The binder in this study, an antibody Fv, covers a patch of helix, strand and loop near the C-terminal end of a UBX domain-containing protein from Methanomicrobia. The target sequence may represent just one domain of that protein.

Target: MGLSDQNLKESKNYRIMIDSEGIGHIRILRRINLRTLMEIFKDLYMELKKNPEKSPHMRIYVSPSIYEEMSDNMKYFHEFAVSCMDGTFELIIIS

Starting design: VH: QVQLQESGAELMKPGASVKLSCKTSGYSFLSYSIEWLKQRPGHGLEWVGEIDPLKGTTKYNEKFKGRATFTADTSSNMAYMQLSSLTTEDSAIYYCARNLGLSGPLFGYWGQGTSVTVSS VL: DIVMTQSPSSLSVSAGEKVTLSCKSSQSLFNEKFQKNALAWYQQKPGQAPKLLIYGASKRFSGVPDRFTGSGSGTDFTLTISSVQAEDLAVYYCQNYYSTPATFGAGTKLELK

Here is the predicted structure of the unmutated complex.
Amino acid sequence: MGLSDQNLKESKNYRIMIDSEGIGHIRILRRINLRTLMEIFKDLYMELKKNPEKSPHMRIYVSPSIYEEMSDNMKYFHEFAVSCMDGTFELIIIS
Amino acid sequence: QVQLQESGAELMKPGASVKLSCKTSGYSFLSYSIEWLKQRPGHGLEWVGEIDPLKGTTKYNEKFKGRATFTADTSSNMAYMQLSSLTTEDSAIYYCARNLGLSGPLFGYWGQGTSVTVSS
Amino acid sequence: DIVMTQSPSSLSVSAGEKVTLSCKSSQSLFNEKFQKNALAWYQQKPGQAPKLLIYGASKRFSGVPDRFTGSGSGTDFTLTISSVQAEDLAVYYCQNYYSTPATFGAGTKLELK
Repeated sequence: MGLSDQNLKESKNYRIMIDSEGIGHIRILRRINLRTLMEIFKDLYMELKKNPEKSPHMRIYVSPSIYEEMSDNMKYFHEFAVSCMDGTFELIIIS
Repeated sequence: QVQLQESGAELMKPGASVKLSCKTSGYSFLSYSIEWLKQRPGHGLEWVGEIDPLKGTTKYNEKFKGRATFTADTSSNMAYMQLSSLTTEDSAIYYCARNLGLSGPLFGYWGQGTSVTVSS
Repeated sequence: DIVMTQSPSSLSVSAGEKVTLSCKSSQSLFNEKFQKNALAWYQQKPGQAPKLLIYGASKRFSGVPDRFTGSGSGTDFTLTISSVQAEDLAVYYCQNYYSTPATFGAGTKLELK
């Protein structure tokens, strides 16, 4: 049995959920600073780790324009997540 | 399932140019750099360089700079490497690979390789 | 360029035995920004492309069996296969991704007796 349908945390700038398969999703809707991005990543990661039967799996979605606007912060974050997260991390750049 | 499908074997003459292709699927093409590698028997694996398909920026191993050119077509999720002024030393298997999202070149998913043979 | 030196060049072992492969770099691969070593291990079976096994010196890539363990830091790194199986016949490469150009060791060929 997977996790519940969703746990939403919303603001104007981002949306967080966990789907029925237990995959964590972060949708970046407007530019956020690195500190905020790290905080929402850590919070979602800790929530995913509560299920010891599954390796954490997380996806982040961002448009090309917002990615470019966040530029170095997004590259740092991506590298941090890939290097340091115990689990699967995917970056999805789409409009 | 991340997949990289490379073009077929090439038989070339010295002095010619070859263009190799890498068709990607199963992931967001813009999200990751495409790396290129060369493997010759007796010379191991060499990094040729990379392209960031979002920004179109490239990095080249100095050994290949001026002869290798990378391009990407985001509408078809295709990456390309053109290698000019071929010599017999360019006979090798060439791979495309997807970076894991790091600034350093780390090769997470690999194509099947393209054999290039340059004979005089 | 960072020189990667692997030993031994080849190794012949019986199925079920433990093997240890060595990789040394000419300079430290420790990335202070991320507190991780920028060292990867690849497996290449005959007629196939290489496959990523380990990165960050010790982190297994997705789908890699837990009999493969990476360890070491700085300039000295080890790949351990705790119980060699027939499908592990391959050449194993270590690779620096600390800086460009990426460089590989010459490989260690693993054979079963």

HC and LC denote the binder's heavy and light chains, each numbered sequentially rather than by an antibody scheme. All structures and outcomes come from computation, not experiment. Each variant is built on the best design so far and compared with it.

## Variant 1: HC 104

Problem: Rate G to M at HC position 104: is it predicted to help, hurt or be neutral?

Solution: It helps, and the edit is kept. Neither the glycine nor the methionine makes steady contact with the target, so contacts do not explain the gain. One possibility is that replacing a flexible glycine steadies CDR-H3.

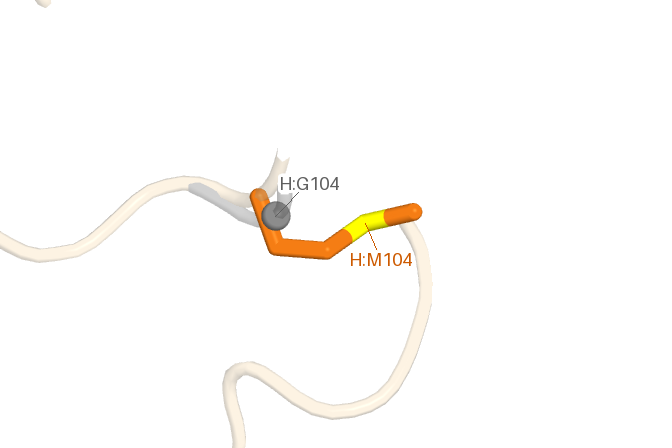
G to M at HC position 104, with no target residue near enough to draw; close-ups show old side chains in gray, new ones in orange and target residues in blue. Here and below, any dashes link polar atoms that lie close in one sampled model; the text goes by what most predictions agree on, which may be fewer bonds.

## Variant 2: LC 33

Problem: Is K to W at LC position 33 predicted to improve on the best design so far?

Solution: No, it is a large step backward. The CDR-L1 lysine lies against target Y76, whereas the tryptophan variant cannot be placed reliably on the target. A rigid double ring may not fit where a slender, flexible chain does.

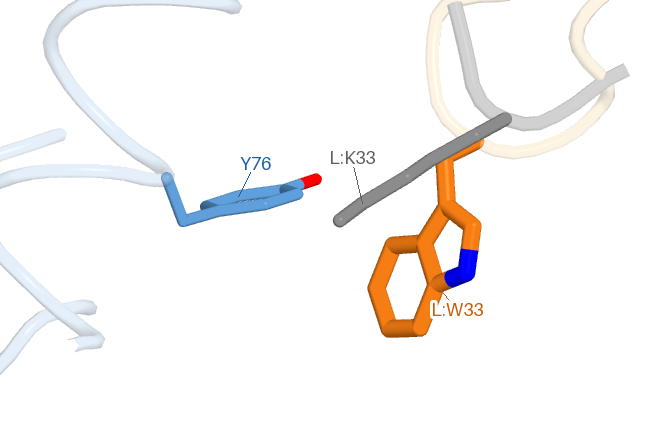
K to W at LC position 33, beside target Y76.

## Variant 3: HC 31

Problem: Does S to L at HC position 31 cost us any predicted binding?

Solution: Yes, a great deal. This CDR-H1 serine nestles against target L91 and I93 and hydrogen-bonds to their backbone. With leucine, no dependable binding arrangement emerges. Leucine's side chain is larger and cannot form those bonds, so either crowding or lost bonding could be responsible.

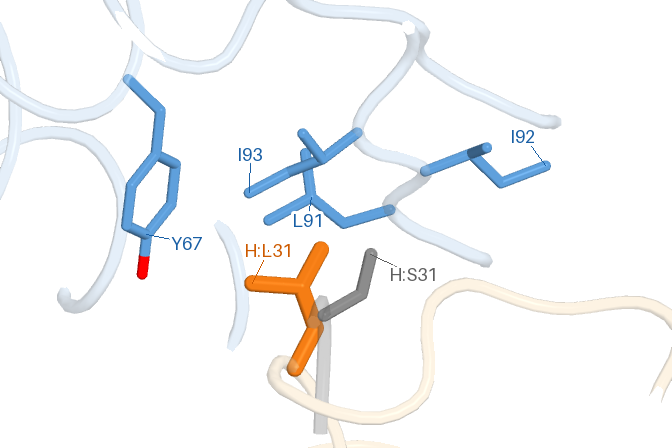
S to L at HC position 31, with target Y67, L91, I92 and I93.

## Variant 4: LC 34

Problem: If we change F to H at LC position 34, do we lose predicted affinity?

Solution: Yes, it falls sharply. The CDR-L1 phenylalanine rests on target Y76, E79 and F80, and the histidine variant's placement is uncertain. This largely aromatic patch probably suits a nonpolar ring better than a smaller, polar one.

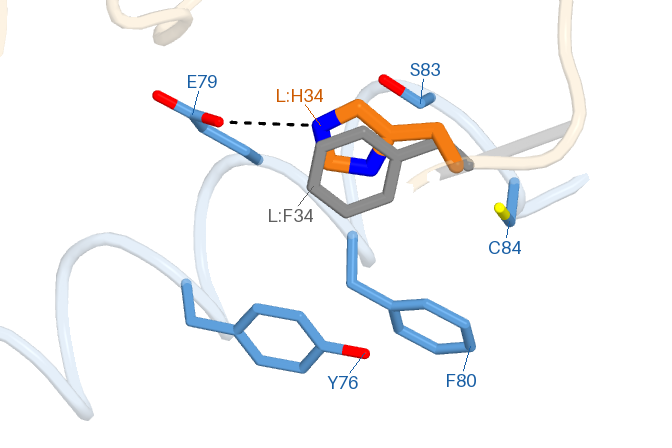
F to H at LC position 34, with target Y76, E79 and F80.

## Variant 5: HC 54 and 101

Problem: What do L to Y at HC position 54 and G to L at HC position 101 do to predicted affinity?

Solution: They raise it, and both are kept. In CDR-H2, leucine touches only target Y67, while tyrosine also reaches P64, E68 and I93 and hydrogen-bonds to E68. In CDR-H3, glycine merely grazes target H78 and E79, while leucine settles against E79 and V82.

The binder shifts too. HC L102 moves from target E79 and V82 to M74 and K75, HC Y32 gains a hydrogen bond to H78, and HC S28 loses its bond to the I93 backbone. Fuller coverage plausibly explains the gain, but neither edit can be credited alone.

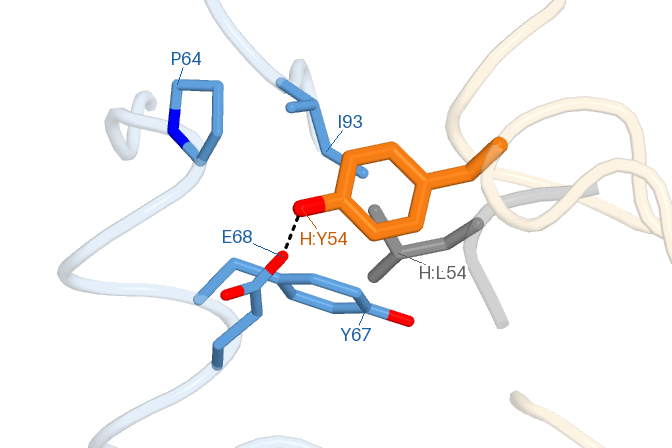
L to Y at HC position 54, with target P64, Y67, E68 and I93.

## Variant 6: HC 31 and LC 34

Problem: Rate S to L at HC position 31 with F to N at LC position 34: predicted to help, hurt or be neutral?

Solution: The pair hurts badly, and the binder sits differently. HC 31 leaves target L91 and I93 for M38, K42 and F80. LC 34 trades contact with target Y76 and E79 for a hydrogen bond to D86. These new contacts apparently cannot replace the original fit, and either edit could be responsible.

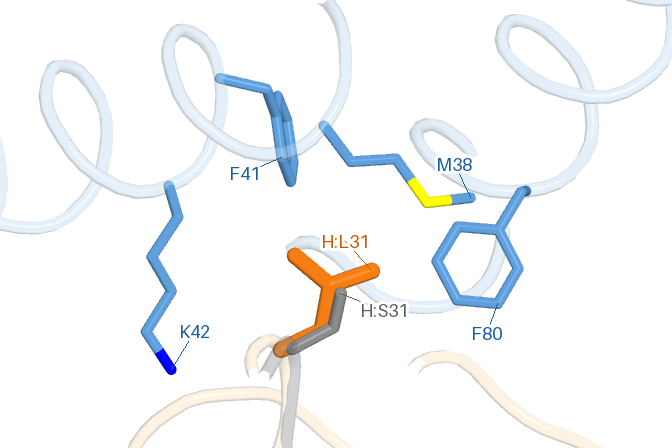
S to L at HC position 31, with the old binder laid onto the new pose near target M38, F41, K42 and F80.

## Variant 7: HC 28

Problem: Is S to R at HC position 28 a predicted improvement?

Solution: No, it is a step backward. Like the serine, this CDR-H1 arginine touches target I92, and it adds hydrogen bonds to S95 and the I93 backbone. The contacts do not explain the loss, though pinning down a long, well-hydrated side chain may cost more than the bonds return.

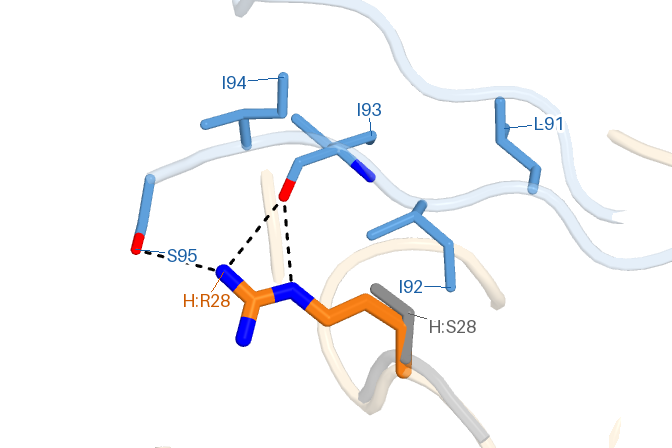
S to R at HC position 28, with target I92, I93 and S95.

## Variant 8: HC 101 and LC 55

Problem: Do L to A at HC position 101 and Y to W at LC position 55 cost us predicted binding?

Solution: Yes, much is lost. Alanine keeps target V82 but exchanges E79 for H78. At LC 55, a framework position, tryptophan presses against target V82 and S83, which tyrosine only brushes. Despite some new contacts elsewhere, HC Y54 loses target P64 and I93, and HC L102 loses M74. The pair may unseat the heavy-chain loops.

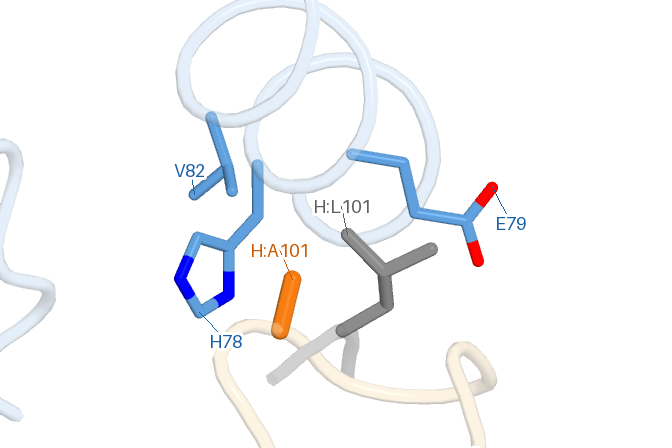
L to A at HC position 101, with target H78, E79 and V82.

## Variant 9: HC 31

Problem: If we change S to A at HC position 31, do we lose predicted affinity?

Solution: No, we gain it, and the edit is kept. Alanine gives up serine's hydrogen bonds but stays against target L91 and I93, while HC S28 regains its bond to the I93 backbone. The gain comes even though LC K33 loses a salt bridge with target D72 and HC K55 approaches the like-charged K75. Since alanine and leucine both lack the hydroxyl, leucine's earlier trouble is probably its size.

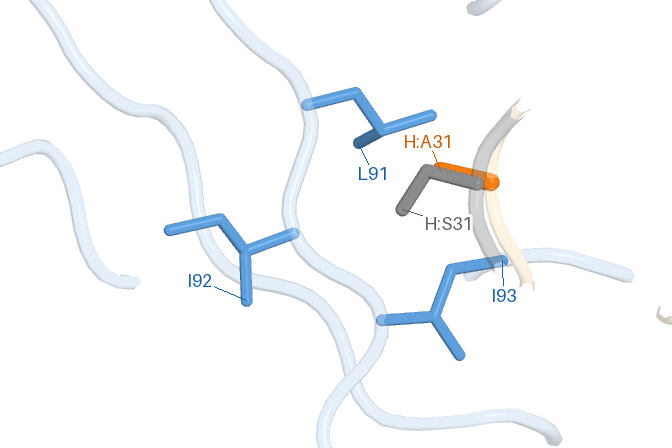
S to A at HC position 31, with target L91, I92 and I93.

## Variant 10: HC 102

Problem: What does L to F at HC position 102 do to predicted affinity?

Solution: It reduces it greatly. The CDR-H3 leucine fits among target M74, K75, H78 and L91. Phenylalanine keeps K75 and H78 and reaches Y67, but loses M74 and L91. HC Y54 also loses target P64, and LC K59 loses S83. A broad, flat ring seems the wrong shape for this spot.

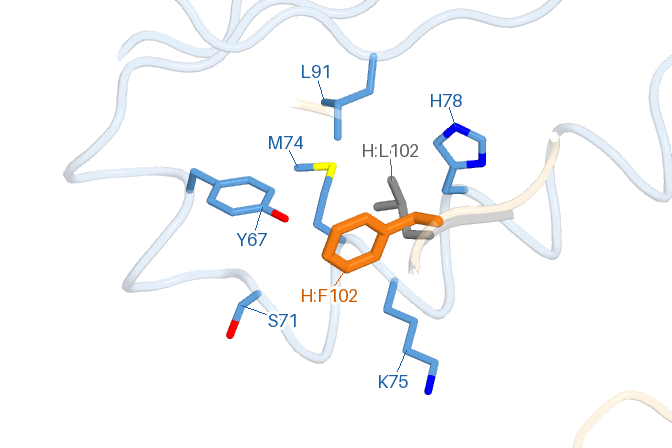
L to F at HC position 102, with target Y67, M74, K75, H78 and L91.

## Variant 11: HC 102

Problem: Rate L to D at HC position 102: predicted to help, hurt or be neutral?

Solution: It hurts severely, leaving no trustworthy model of the complex. Although target K75 offers an opposite charge, aspartate would bring a carboxylate close to the nonpolar M74 and L91. Together with the phenylalanine result, this suggests that both shape and hydrophobicity matter here.

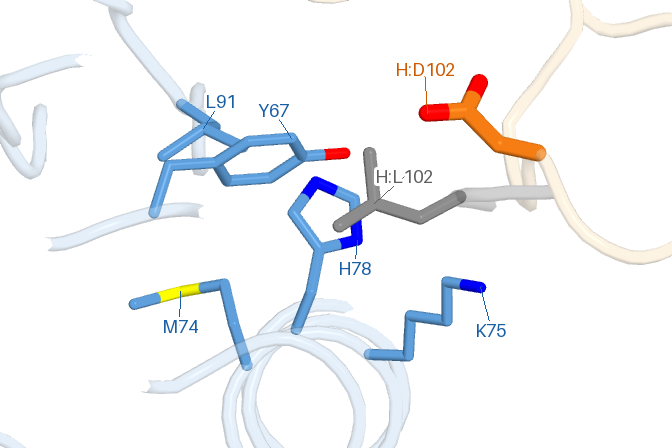
L to D at HC position 102, laid onto the earlier design's pose among target M74, K75, H78 and L91.

## Variant 12: HC 31 and LC 36

Problem: Is A to Y at HC position 31 with K to N at LC position 36 a predicted improvement?

Solution: No, it is far worse, and the binder's position becomes uncertain. The alanine sits against target L91 and I93, while the CDR-L1 lysine only skims E79 and S83. Crowding by tyrosine would agree with the leucine result at HC 31, but the LC edit may contribute.

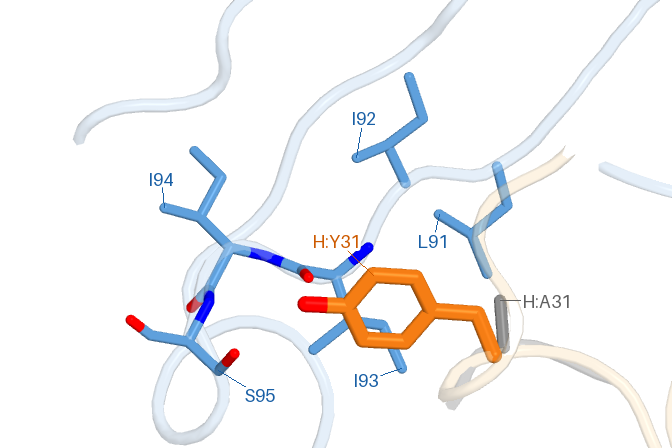
A to Y at HC position 31, laid onto the earlier design's pose beside target L91, I92 and I93.

## Variant 13: HC 30 and 101

Problem: Do L to Y at HC position 30 and L to H at HC position 101 cost us predicted binding?

Solution: Yes, heavily. In CDR-H1, position 30 moves from target I93 to the terminal S95. At 101, histidine hydrogen-bonds to target E79 but gives up leucine's snug contact with E79 and V82. HC K55 no longer lies near the like-charged K75, yet the lost nonpolar contacts seem to matter more. The two edits' shares cannot be separated.

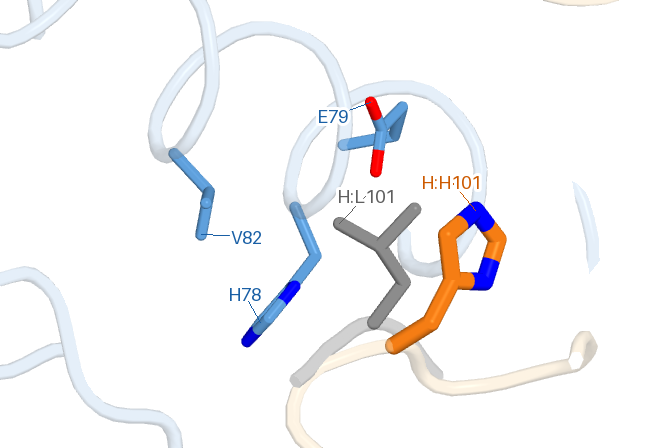
L to H at HC position 101, with target H78, E79 and V82.

## Variant 14: HC 30 and 32

Problem: If we change L to Y at HC position 30 and Y to P at HC position 32, do we lose predicted affinity?

Solution: Yes, it drops steeply, and no reliable placement is found. HC L30 normally touches target I93. HC Y32 lies against H78 and L91, hydrogen-bonding to H78 and the L91 backbone. Proline cannot reproduce these bonds and may distort CDR-H1, though tyrosine at 30 also appears in the previous losing pair.

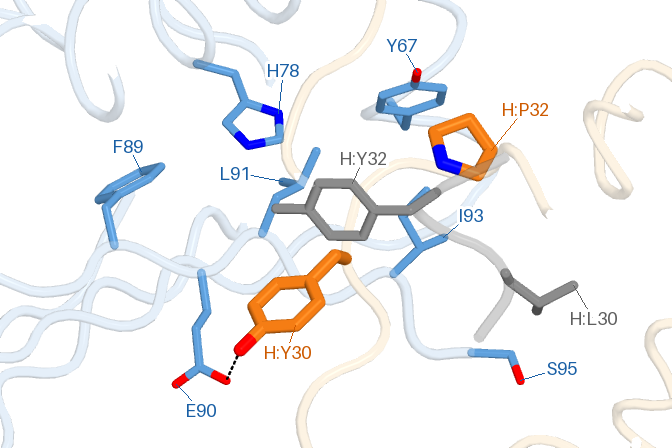
L to Y at HC position 30 and Y to P at HC position 32, with target H78, L91, I93 and S95.

## Variant 15: HC 52 and LC 55

Problem: What do D to K at HC position 52 and Y to I at LC position 55 do to predicted affinity?

Solution: They raise it, and both are kept. The edited residues' own contacts do not show why. The CDR-H2 aspartate has no steady target contact, and the lysine ends up near target K75, a like charge. Isoleucine, like tyrosine, only brushes V82.

The benefit may be indirect. HC K55 leaves target K75 and forms a salt bridge with E68, LC K33 gains contact with Y76, and LC K59 hydrogen-bonds to the V82 backbone. Which edit matters more is unknown.

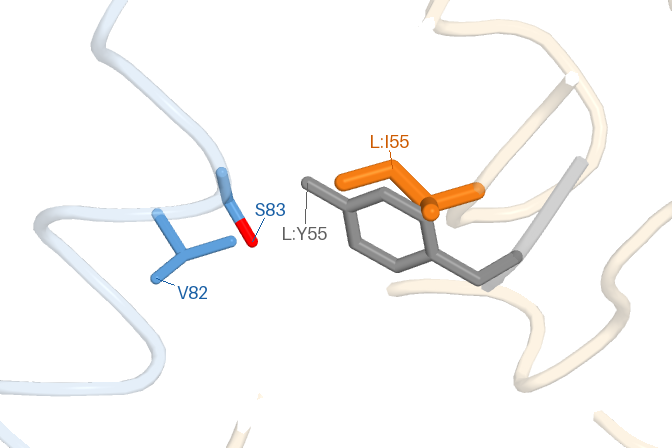
Y to I at LC position 55, with target V82 and S83.

## Variant 16: HC 32 and LC 33

Problem: Rate Y to H at HC position 32 with K to A at LC position 33: predicted to help, hurt or be neutral?

Solution: The pair hurts greatly. Histidine keeps the hydrogen bond to the target's L91 backbone, but loses tyrosine's bond to H78 and its close fit against H78 and L91. Alanine hardly reaches target Y76, which lysine lies along. HC R98 also loses its salt bridge with target E90. Both shorter side chains may contribute.

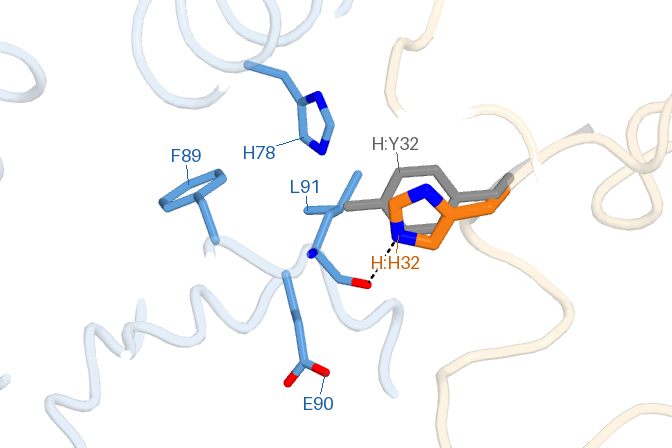
Y to H at HC position 32, with target H78, E90 and L91.

## What the target wants

The best design overall is variant 15, predicted to bind far better than the start and modelled with a confident interface. It carries HC A31, K52, Y54, L101 and M104, plus LC I55.

Final design: VH: QVQLQESGAELMKPGASVKLSCKTSGYSFLAYSIEWLKQRPGHGLEWVGEIKPYKGTTKYNEKFKGRATFTADTSSNMAYMQLSSLTTEDSAIYYCARNLLLSMPLFGYWGQGTSVTVSS VL: DIVMTQSPSSLSVSAGEKVTLSCKSSQSLFNEKFQKNALAWYQQKPGQAPKLLIIGASKRFSGVPDRFTGSGSGTDFTLTISSVQAEDLAVYYCQNYYSTPATFGAGTKLELK

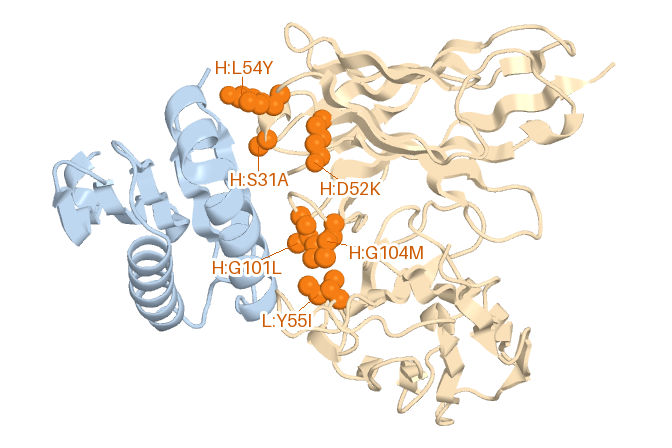
The final complex, with the target in pale blue, the binder in pale orange and side chains that differ from the start as orange spheres.

Along the target's L91 to I93 strand, the predictions favor a small residue at HC 31, with alanine ahead of serine, and serine over arginine at HC 28. The best design also retains HC L30 against I93 and HC Y32 bridging H78 and L91, though both are tested only in paired edits.

On the helical surface, the clearest predicted preferences are leucine at HC 102, among target M74, K75, H78 and L91, and phenylalanine at LC 34, against Y76 and E79. Lysine at LC 33 suits Y76 better than tryptophan does. Paired edits support leucine at HC 101 over E79 and V82, and tyrosine at HC 54, whose ring and hydroxyl suit the P64 to E68 region. Salt bridges from HC K55 to target E68 and from HC R98 to E90 complete the modelled interface, along with bonds from LC K59 to the target's backbone.

The predictions argue against bulk at HC 31, an aromatic ring or negative charge at HC 102, and polar replacements at LC 34. Above all, they favor well-fitted nonpolar contact, and extra hydrogen bonds alone are no guarantee of a better design.